# Reshaping a minibinder for a ComFB family protein

The target is a late competence development ComFB family protein from a Bacillota bacterium, possibly just one domain of it.

Target sequence: MPVHNSVLEEVQYQVERYLANHRDALACSCRQCRDDVVALAASQLPSRYTASSTGRALIGVELQSKQVQLDIFQAILAAIEKVNQSPRHDPKRIVQV

The starting binder has 94 residues: SREIIRAVIEIIENAARENGPNSPRLLLSIIRAIRRFIRENGNPEDTEIALTIALHFLNYFFFNGDEDEEEDENEIVVDFEIDGQQIRIVLPRP

In silico complex, binder last:
């Protein structure tokens, strides 16, 4: 069974839901900015990797706890703010003299 | 208890007054204030109530941000129930 990151999947899902309902939340909605939000948010959370269906089910229960859900929302919202402050789309264009 | 519910509602209302109801800053302000409240009170039952209210409010905004067209001209209203008690949070629309 391949290694699975359920935290990343949940973050991806919640970011797409948030951005779909708040189209002005990101100054730039390009794919890279969206992916940066997901990556940044997931990096703020404890990673839970598993290669078994039992481990995946246990992590799924943990992700439903109120504390973990609050952590996920906080990570996503903070990531949105950071990406808005320092967008990374087209990083080679940043060096324009 | 009702004191805890009222305290959490006040936290949310104060954050809305400072940040507006649909910004990531409002939601972050609420989360930070709720975590501080939980840390200072420590009671597991009060913690559960505070988390339940905060998550209902956050889920509302995660799923309902831009769809308000008619009934929401003046106010944003979030309704939910905790332990048989009806909770209503009313925020001014910016």
């Amino acid at each position: 069974m391949p290694v699975h990151n359920s935290v990343l999947e949940e973050v991806q899902y919640q970011v797409e839901r948030y951005l779909a309902n708040h189209r002005d939340a990101l100054a730039c909605s390009c794919r890279q900015c969206r992916d940066d939000v997901v990556a940044l948010a997931a990096s703020q959370l404890p990673s839970r990797y598993t290669a078994s269906s039992t481990g995946r089910a246990l992590i799924g229960v943990e992700l439903q706890s109120k504390q973990v859900q609050l952590d996920i929302f906080q990570a996503i919202l903070a990531a949105i703010e950071k990406v808005n402050q320092s967008p990374r789309h087209d990083p080679k264009r940043i060096v324009q003299v | 208890s009702r004191e805890i519910i009222r305290a959490v509602i006040e936290i949310i209302e104060n954050a809305a007054r400072e940040n507006g109801p649909n910004s990531p800053r409002l939601l972050l302000s609420i989360i930070r204030a709720i975590r501080r409240f939980i840390r200072e009170n420590g009671n597991p039952e009060d913690t559960e109530i505070a988390l339940t209210i905060a998550l209902h409010f956050l889920n509302y905004f995660f799923f309902n941000g831009d769809e308000d067209e008619e009934e929401d001209e003046n106010e944003i209203v979030v309704d939910f129930e905790i332990d048989g008690q009806q909770i209503r949070i009313v925020l001014p629309r910016p």

The site is mostly helical, spanning target residues Gln14 to Asp24 and Lys66 to Glu81, and the binder meets it chiefly with its second and third helices. All structures and outcomes here come from computation, with nothing measured experimentally. Each trial makes replacements in the template, the best binder so far, and is compared with it.

## Trial 1: Pro24Gly, Leu51Phe, Asn64Lys, Asp66His

What happens when helix 2 loses a proline and helix 3 gains a ring?

The predicted effect is negative. Gly24 gives up proline's contact with target Glu81, His66 loses a backbone hydrogen bond to target Asn21, and Lys64 makes no lasting contact. Phe51 adds target Leu70 to its neighbours Lys66 and Gln67, but the set still fares worse.

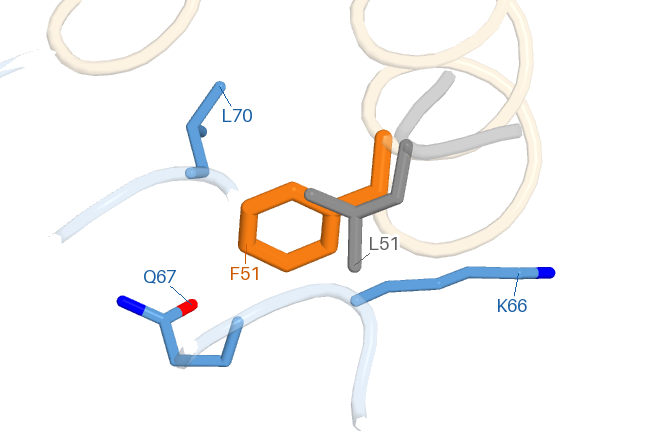
Leu51Phe beside target Lys66, Gln67 and Leu70, with the old side chain gray, the new one orange and target residues blue. These views use one predicted model apiece and draw its polar contacts as dashes; a bond that most other predictions lack is treated as absent in the text.

## Trial 2: Leu28Ala, Ile31Val, Asp66His

How do two smaller helix 2 side chains and a loop histidine fare?

They are expected to reduce affinity. Leu28 lies against target Gln74, Leu77, Ala78 and Glu81, whereas alanine only grazes Leu77. Val31 no longer reaches target Phe73, and His66 disengages. Less buried nonpolar surface is a plausible cause.

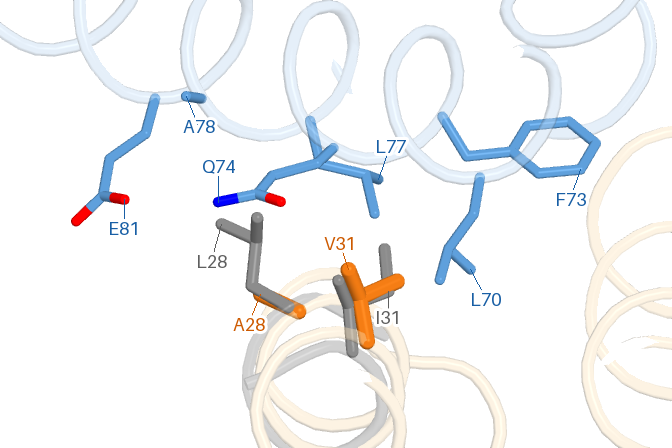
Ile31Val and Leu28Ala with target Leu70, Phe73, Gln74 and Leu77.

## Trial 3: Leu27Met, Arg35Thr, Phe62Gln

What follows from changing a leucine, an arginine and a phenylalanine at the interface?

The predicted effect is strongly negative, and the binder cannot be placed reliably. In the template, Leu27 touches target Leu77, Arg35 forms a salt bridge with target Asp71, and Phe62 nestles among target Tyr18, Phe73, Ile76 and Leu77. Polar glutamine probably suits that greasy patch poorly, though its share is unknown.

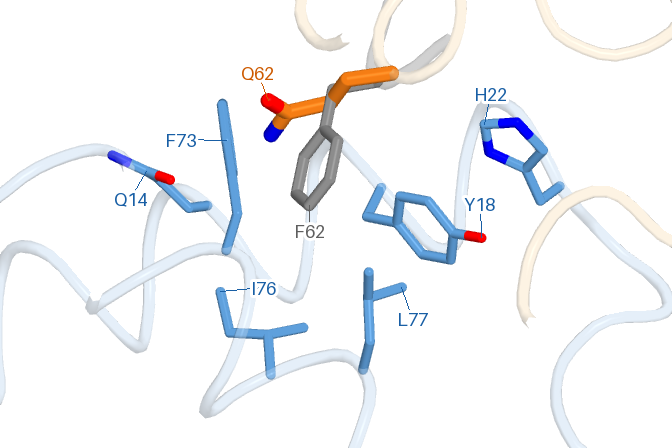
Phe62Gln with target Tyr18, Phe73, Ile76 and Leu77.

## Trial 4: Leu51Ala, Phe62Ile, Phe63Leu

How does helix 3 respond to smaller aliphatic residues?

They are predicted to diminish binding. Ala51 loses target Gln67, and Leu63 only brushes target Arg17 and Asn21. Ile62 keeps target Phe73 and gains Arg17 but leaves Tyr18, Ile76 and Leu77, so its short, branched chain may lack the reach.

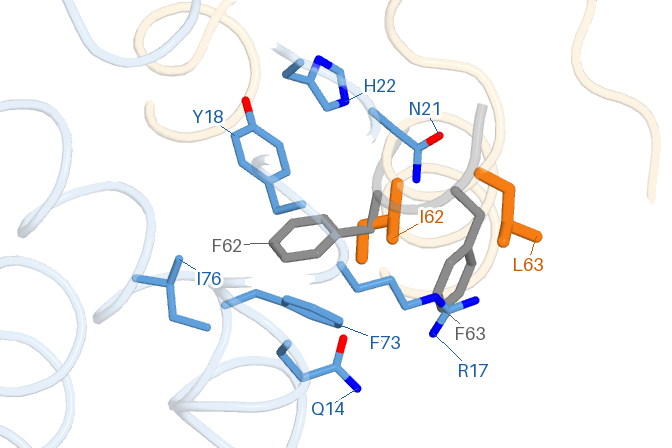
Phe62Ile and Phe63Leu with target Arg17, Tyr18, Asn21 and Phe73.

## Trial 5: Asn14Arg, Pro24Ile

What do arginine in helix 1 and isoleucine in helix 2 bring?

They are expected to enhance affinity, and this design becomes the template. Ile24 trades proline's contact with target Glu81 for nonpolar Leu77 and Ile80, natural partners for a hydrocarbon chain. Binder position 14 stays off the interface, making Ile24 the likelier contributor.

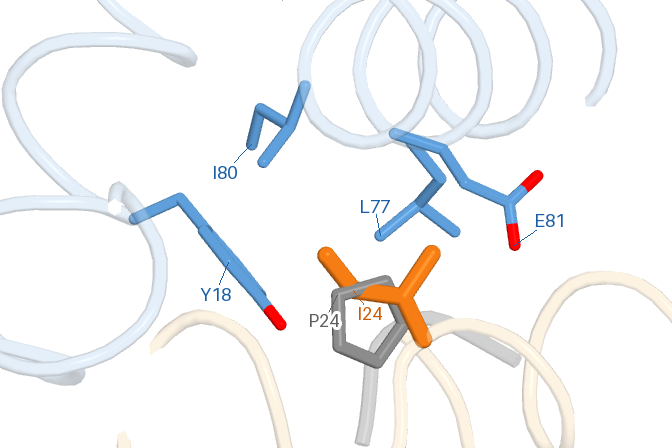
Pro24Ile with target Leu77, Ile80 and Glu81.

## Trial 6: Arg25Ser, Leu27Ile, Leu51Tyr

What comes of two helix 2 replacements and a tyrosine in helix 3?

They are predicted to diminish binding sharply. Ser25 loses a marginal contact with target Glu81, while Ile27 keeps target Leu77. Tyr51 reaches target Leu70, and binder Ile31 parts from target Phe73. The ring may shift the helices, but these contacts hardly explain so large a drop.

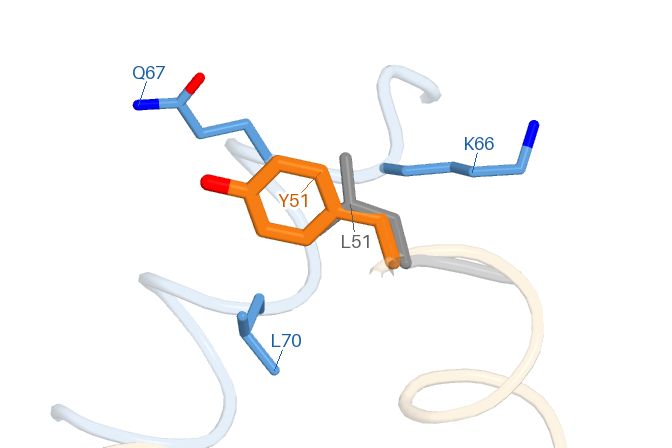
Leu51Tyr with target Lys66, Gln67 and Leu70.

## Trial 7: Phe61Asn, Gly65His

What do polar residues do around the end of helix 3?

The predicted effect is neutral, so the template stays. Asn61 retains the hydrogen bond to target His22, which uses the binder's backbone and needs no ring. His65 rests against target Asn21, which glycine only skims.

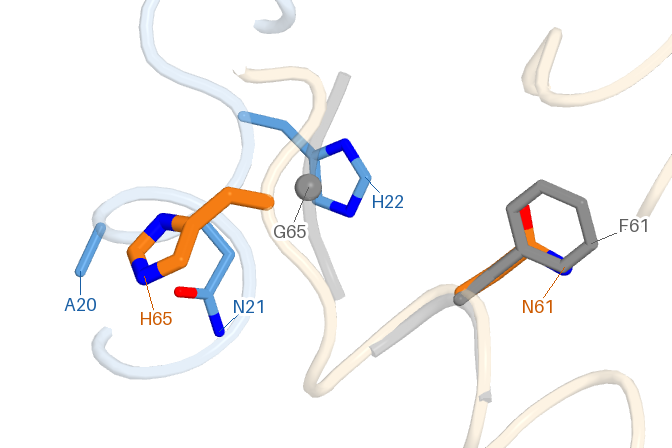
Phe61Asn and Gly65His with target Ala20, Asn21 and His22.

## Trial 8: Gly65Thr, Asp66Ile

How does the loop take two branched side chains?

Expected affinity is essentially unchanged, and neither is kept. Thr65 hydrogen-bonds to the backbone of target Asn21, while Ile66 loses aspartate's backbone bond to it. The changes may cancel, or both may matter little.

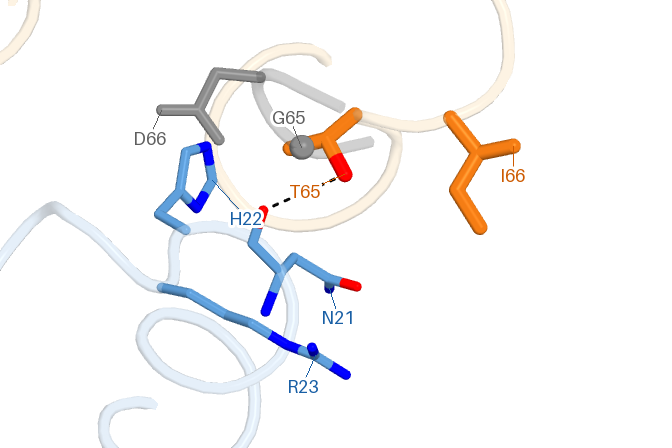
Gly65Thr and Asp66Ile with target Asn21, His22 and Arg23.

## Trial 9: Leu28Tyr, Ile31Phe, Asp66Asn, Glu67Asn

What results from two rings in helix 2 and two loop asparagines?

They are expected to reduce affinity greatly. Tyr28 keeps target Gln74 but loses Leu77, which Phe31 now reaches. Asn66 loses the backbone bond to target Asn21, and Asn67 remains peripheral. The rings may be too bulky for closely fitted helices.

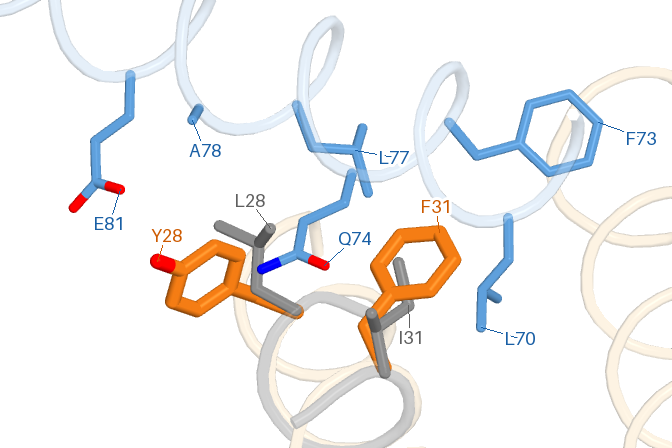
Ile31Phe and Leu28Tyr with target Leu70, Phe73, Gln74 and Leu77.

## Trial 10: Ile31Tyr, Leu51Arg, Leu55Pro

What happens when three aliphatic residues become tyrosine, arginine and proline?

The predicted effect is severely negative, with no dependable binding arrangement. The template's Ile31 and Leu55 both cover target Leu70 and Phe73. Proline could disrupt helix 3, tyrosine could crowd that patch, and Arg51 could repel target Lys66.

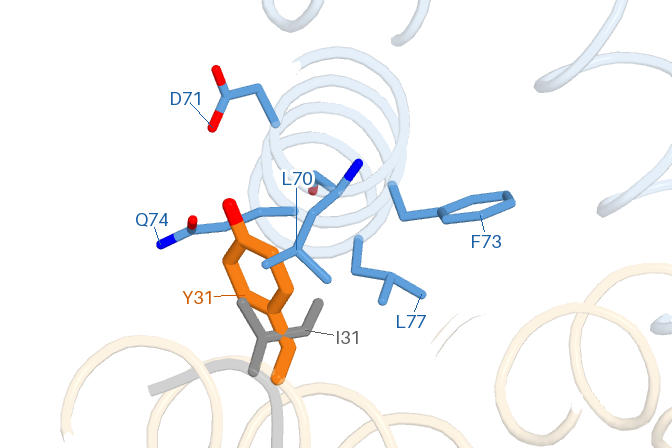
Ile31Tyr, laid onto the earlier design's pose, with target Leu70, Phe73 and Gln74.

## Trial 11: Leu28Tyr, Thr47Arg, Glu48Phe, Phe61Glu

How does rearranging rings and charges play out?

This set is predicted to diminish binding. Phe48 touches target Ile59, Glu62 and Lys66 but forfeits the salt bridge to that lysine, a possible cause. Tyr28 exchanges target Gln74 for Ala78, Arg47 stays marginal, and Glu61 preserves the backbone bond to target His22.

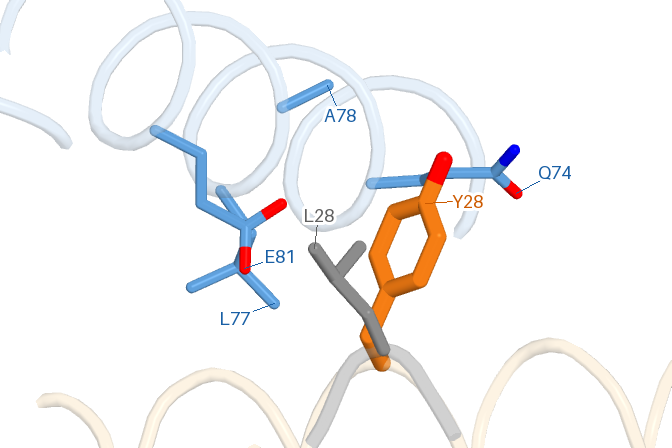
Leu28Tyr with target Gln74, Leu77 and Ala78.

## Trial 12: Glu48Asp, Phe62Met, Asp66Pro

What do a shorter acid, a methionine and a loop proline do together?

The predicted effect is positive, and all three enter the template. Asp48 keeps the salt bridge to target Lys66, which gains a hydrogen bond from binder Thr52. Met62 holds target Tyr18, Phe73 and Leu77, though not Ile76, while Pro66 makes no lasting contact. Flexible methionine may make room for binder Phe63, which now reaches target Tyr18 and Phe73.

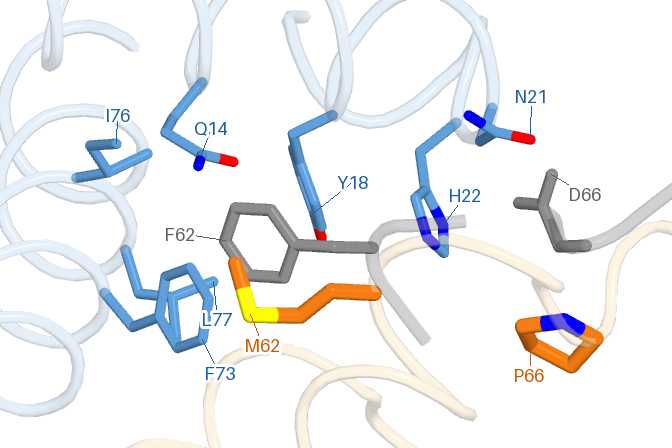
Phe62Met and Asp66Pro with target Tyr18, Asn21, His22, Phe73 and Leu77.

## Trial 13: Ala7Arg, Arg35Met, Asn59Gln, Glu67Ser

What happens when position 35 loses its charge alongside three other replacements?

Predicted binding holds level, so the template is retained. Met35 gives up the salt bridge to target Asp71 and the hydrogen bond to Gln74, yet lies against both and Leu70. A long chain may therefore suffice here. Gln59 keeps target Phe73, while Arg7 and Ser67 sit clear of the target.

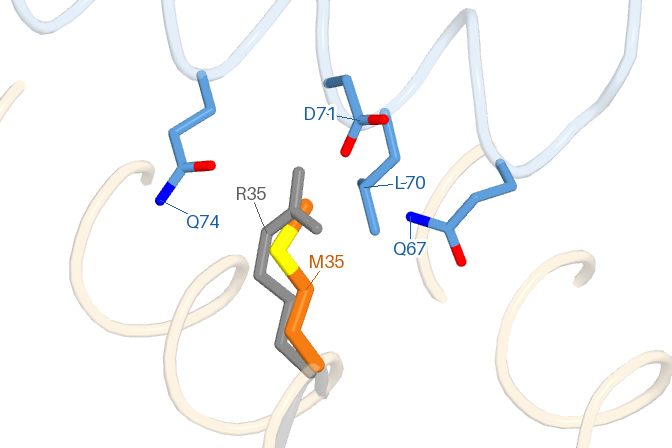
Arg35Met with target Leu70, Asp71 and Gln74.

## Trial 14: Leu27Val, Ile31Leu, Phe61Met

How do three exchanges among nonpolar residues turn out?

They are expected to reduce affinity substantially. Val27 keeps target Leu77 and Met61 keeps the backbone bond to target His22. Leu31, however, loses target Leu70 and Phe73, retaining only Gln74, and binder Asn59 also leaves Phe73. Isoleucine's particular shape seems to matter at position 31.

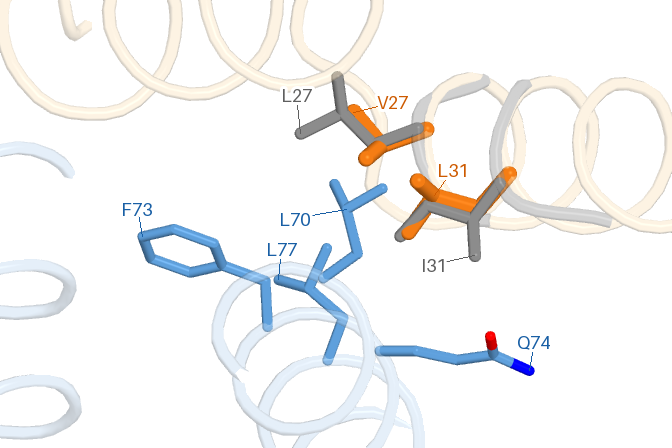
Ile31Leu and Leu27Val with target Leu70, Phe73, Gln74 and Leu77.

## Trial 15: Leu58Ile, Asn59Gln, Phe61Met, Glu67Ser

What comes of three helix 3 replacements and a loop serine?

They are predicted to boost binding, giving a new template. Ile58 and Gln59 touch target Phe73 as their predecessors do, Met61 keeps its backbone bond, and Ser67 drops a faint contact with target Arg23. Binder Ile31 even loses target Phe73, so the contacts leave the gain unexplained.

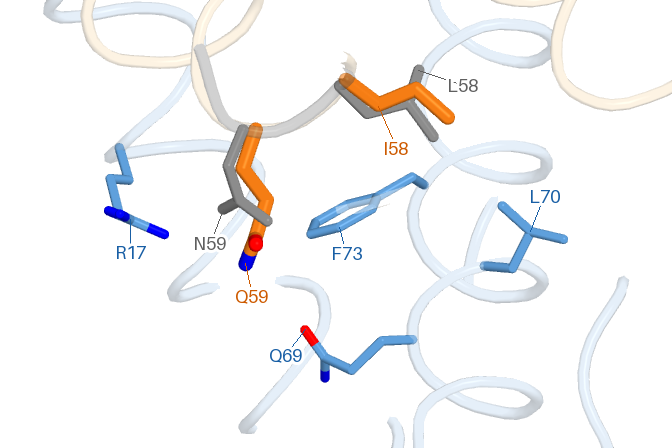
Leu58Ile and Asn59Gln with target Gln69, Leu70 and Phe73.

## Trial 16: Ile9Val, Asn64Thr, Gly65Lys

What do replacements in helix 1 and around the loop achieve?

The predicted effect is negligible, and the template stands. Val9 and Thr64 make no lasting target contact, while Lys65 merely skims target Ala20, Asn21 and Arg23, consistent with tolerant positions.

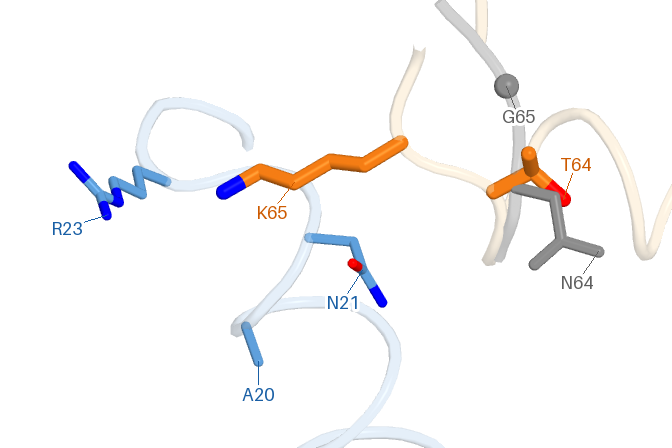
Gly65Lys and Asn64Thr, with the old binder laid onto the new pose, near target Ala20, Asn21 and Arg23.

## Trial 17: Leu51Phe, Met61Phe, Phe63Tyr

How does a more aromatic helix 3 fare?

It is predicted to diminish binding markedly. Tyr63 keeps target Arg17 but loses Tyr18 and Phe73, perhaps because its hydroxyl resists burial. Phe51 spreads onto target Gln67 and Leu70, while binder Arg35 loses that leucine. Phe61 retains the backbone bond to target His22.

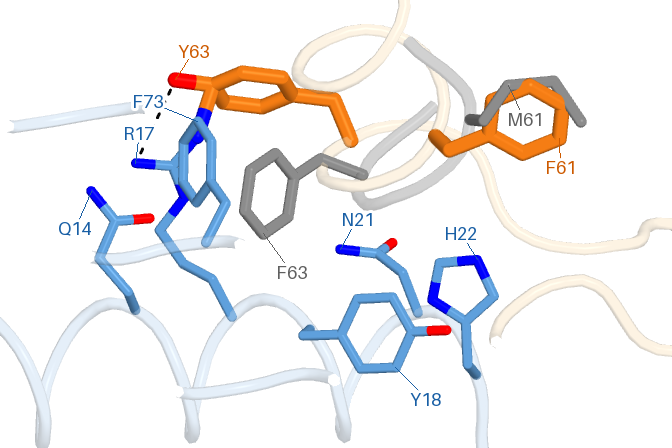
Phe63Tyr and Met61Phe with target Arg17, Tyr18, His22 and Phe73.

## What the target wants

The best design comes from trial 15 and also carries the replacements of trials 5 and 12. It has a confidently modelled interface and is predicted to bind far better than the start.

Final sequence: SREIIRAVIEIIERAARENGPNSIRLLLSIIRAIRRFIRENGNPEDTDIALTIALHFIQYMMFNGPSDEEEDENEIVVDFEIDGQQIRIVLPRP

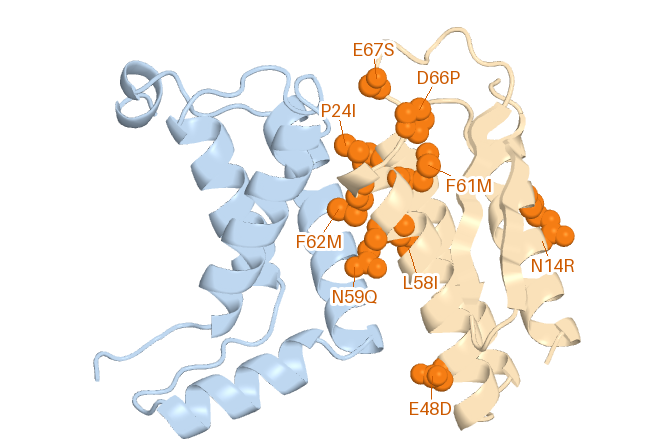
The final complex, with the target pale blue, the binder pale orange and side chains that differ from the start as orange spheres.

Since replacements come in groups, lessons about single positions are inferences. The predictions favor aliphatic side chains along target Leu70, Phe73, Leu77 and Ile80: isoleucine at binder positions 24, 31 and 58, and leucine at 27, 28 and 55. They favor binder Met62 and Phe63 against target Tyr18 and Phe73, with Gln59 alongside. Near target Lys66, they favor an acid at binder position 48, Thr52 and Leu51. Binder position 35 appears to accept arginine or methionine, while 61 bonds through its backbone and 64 to 67 seem permissive.

The predictions disfavor sets that put rings at binder positions 28, 31 or 51, shrink 28, 31 or 51, add polarity at 62 or 63, or place proline at 55.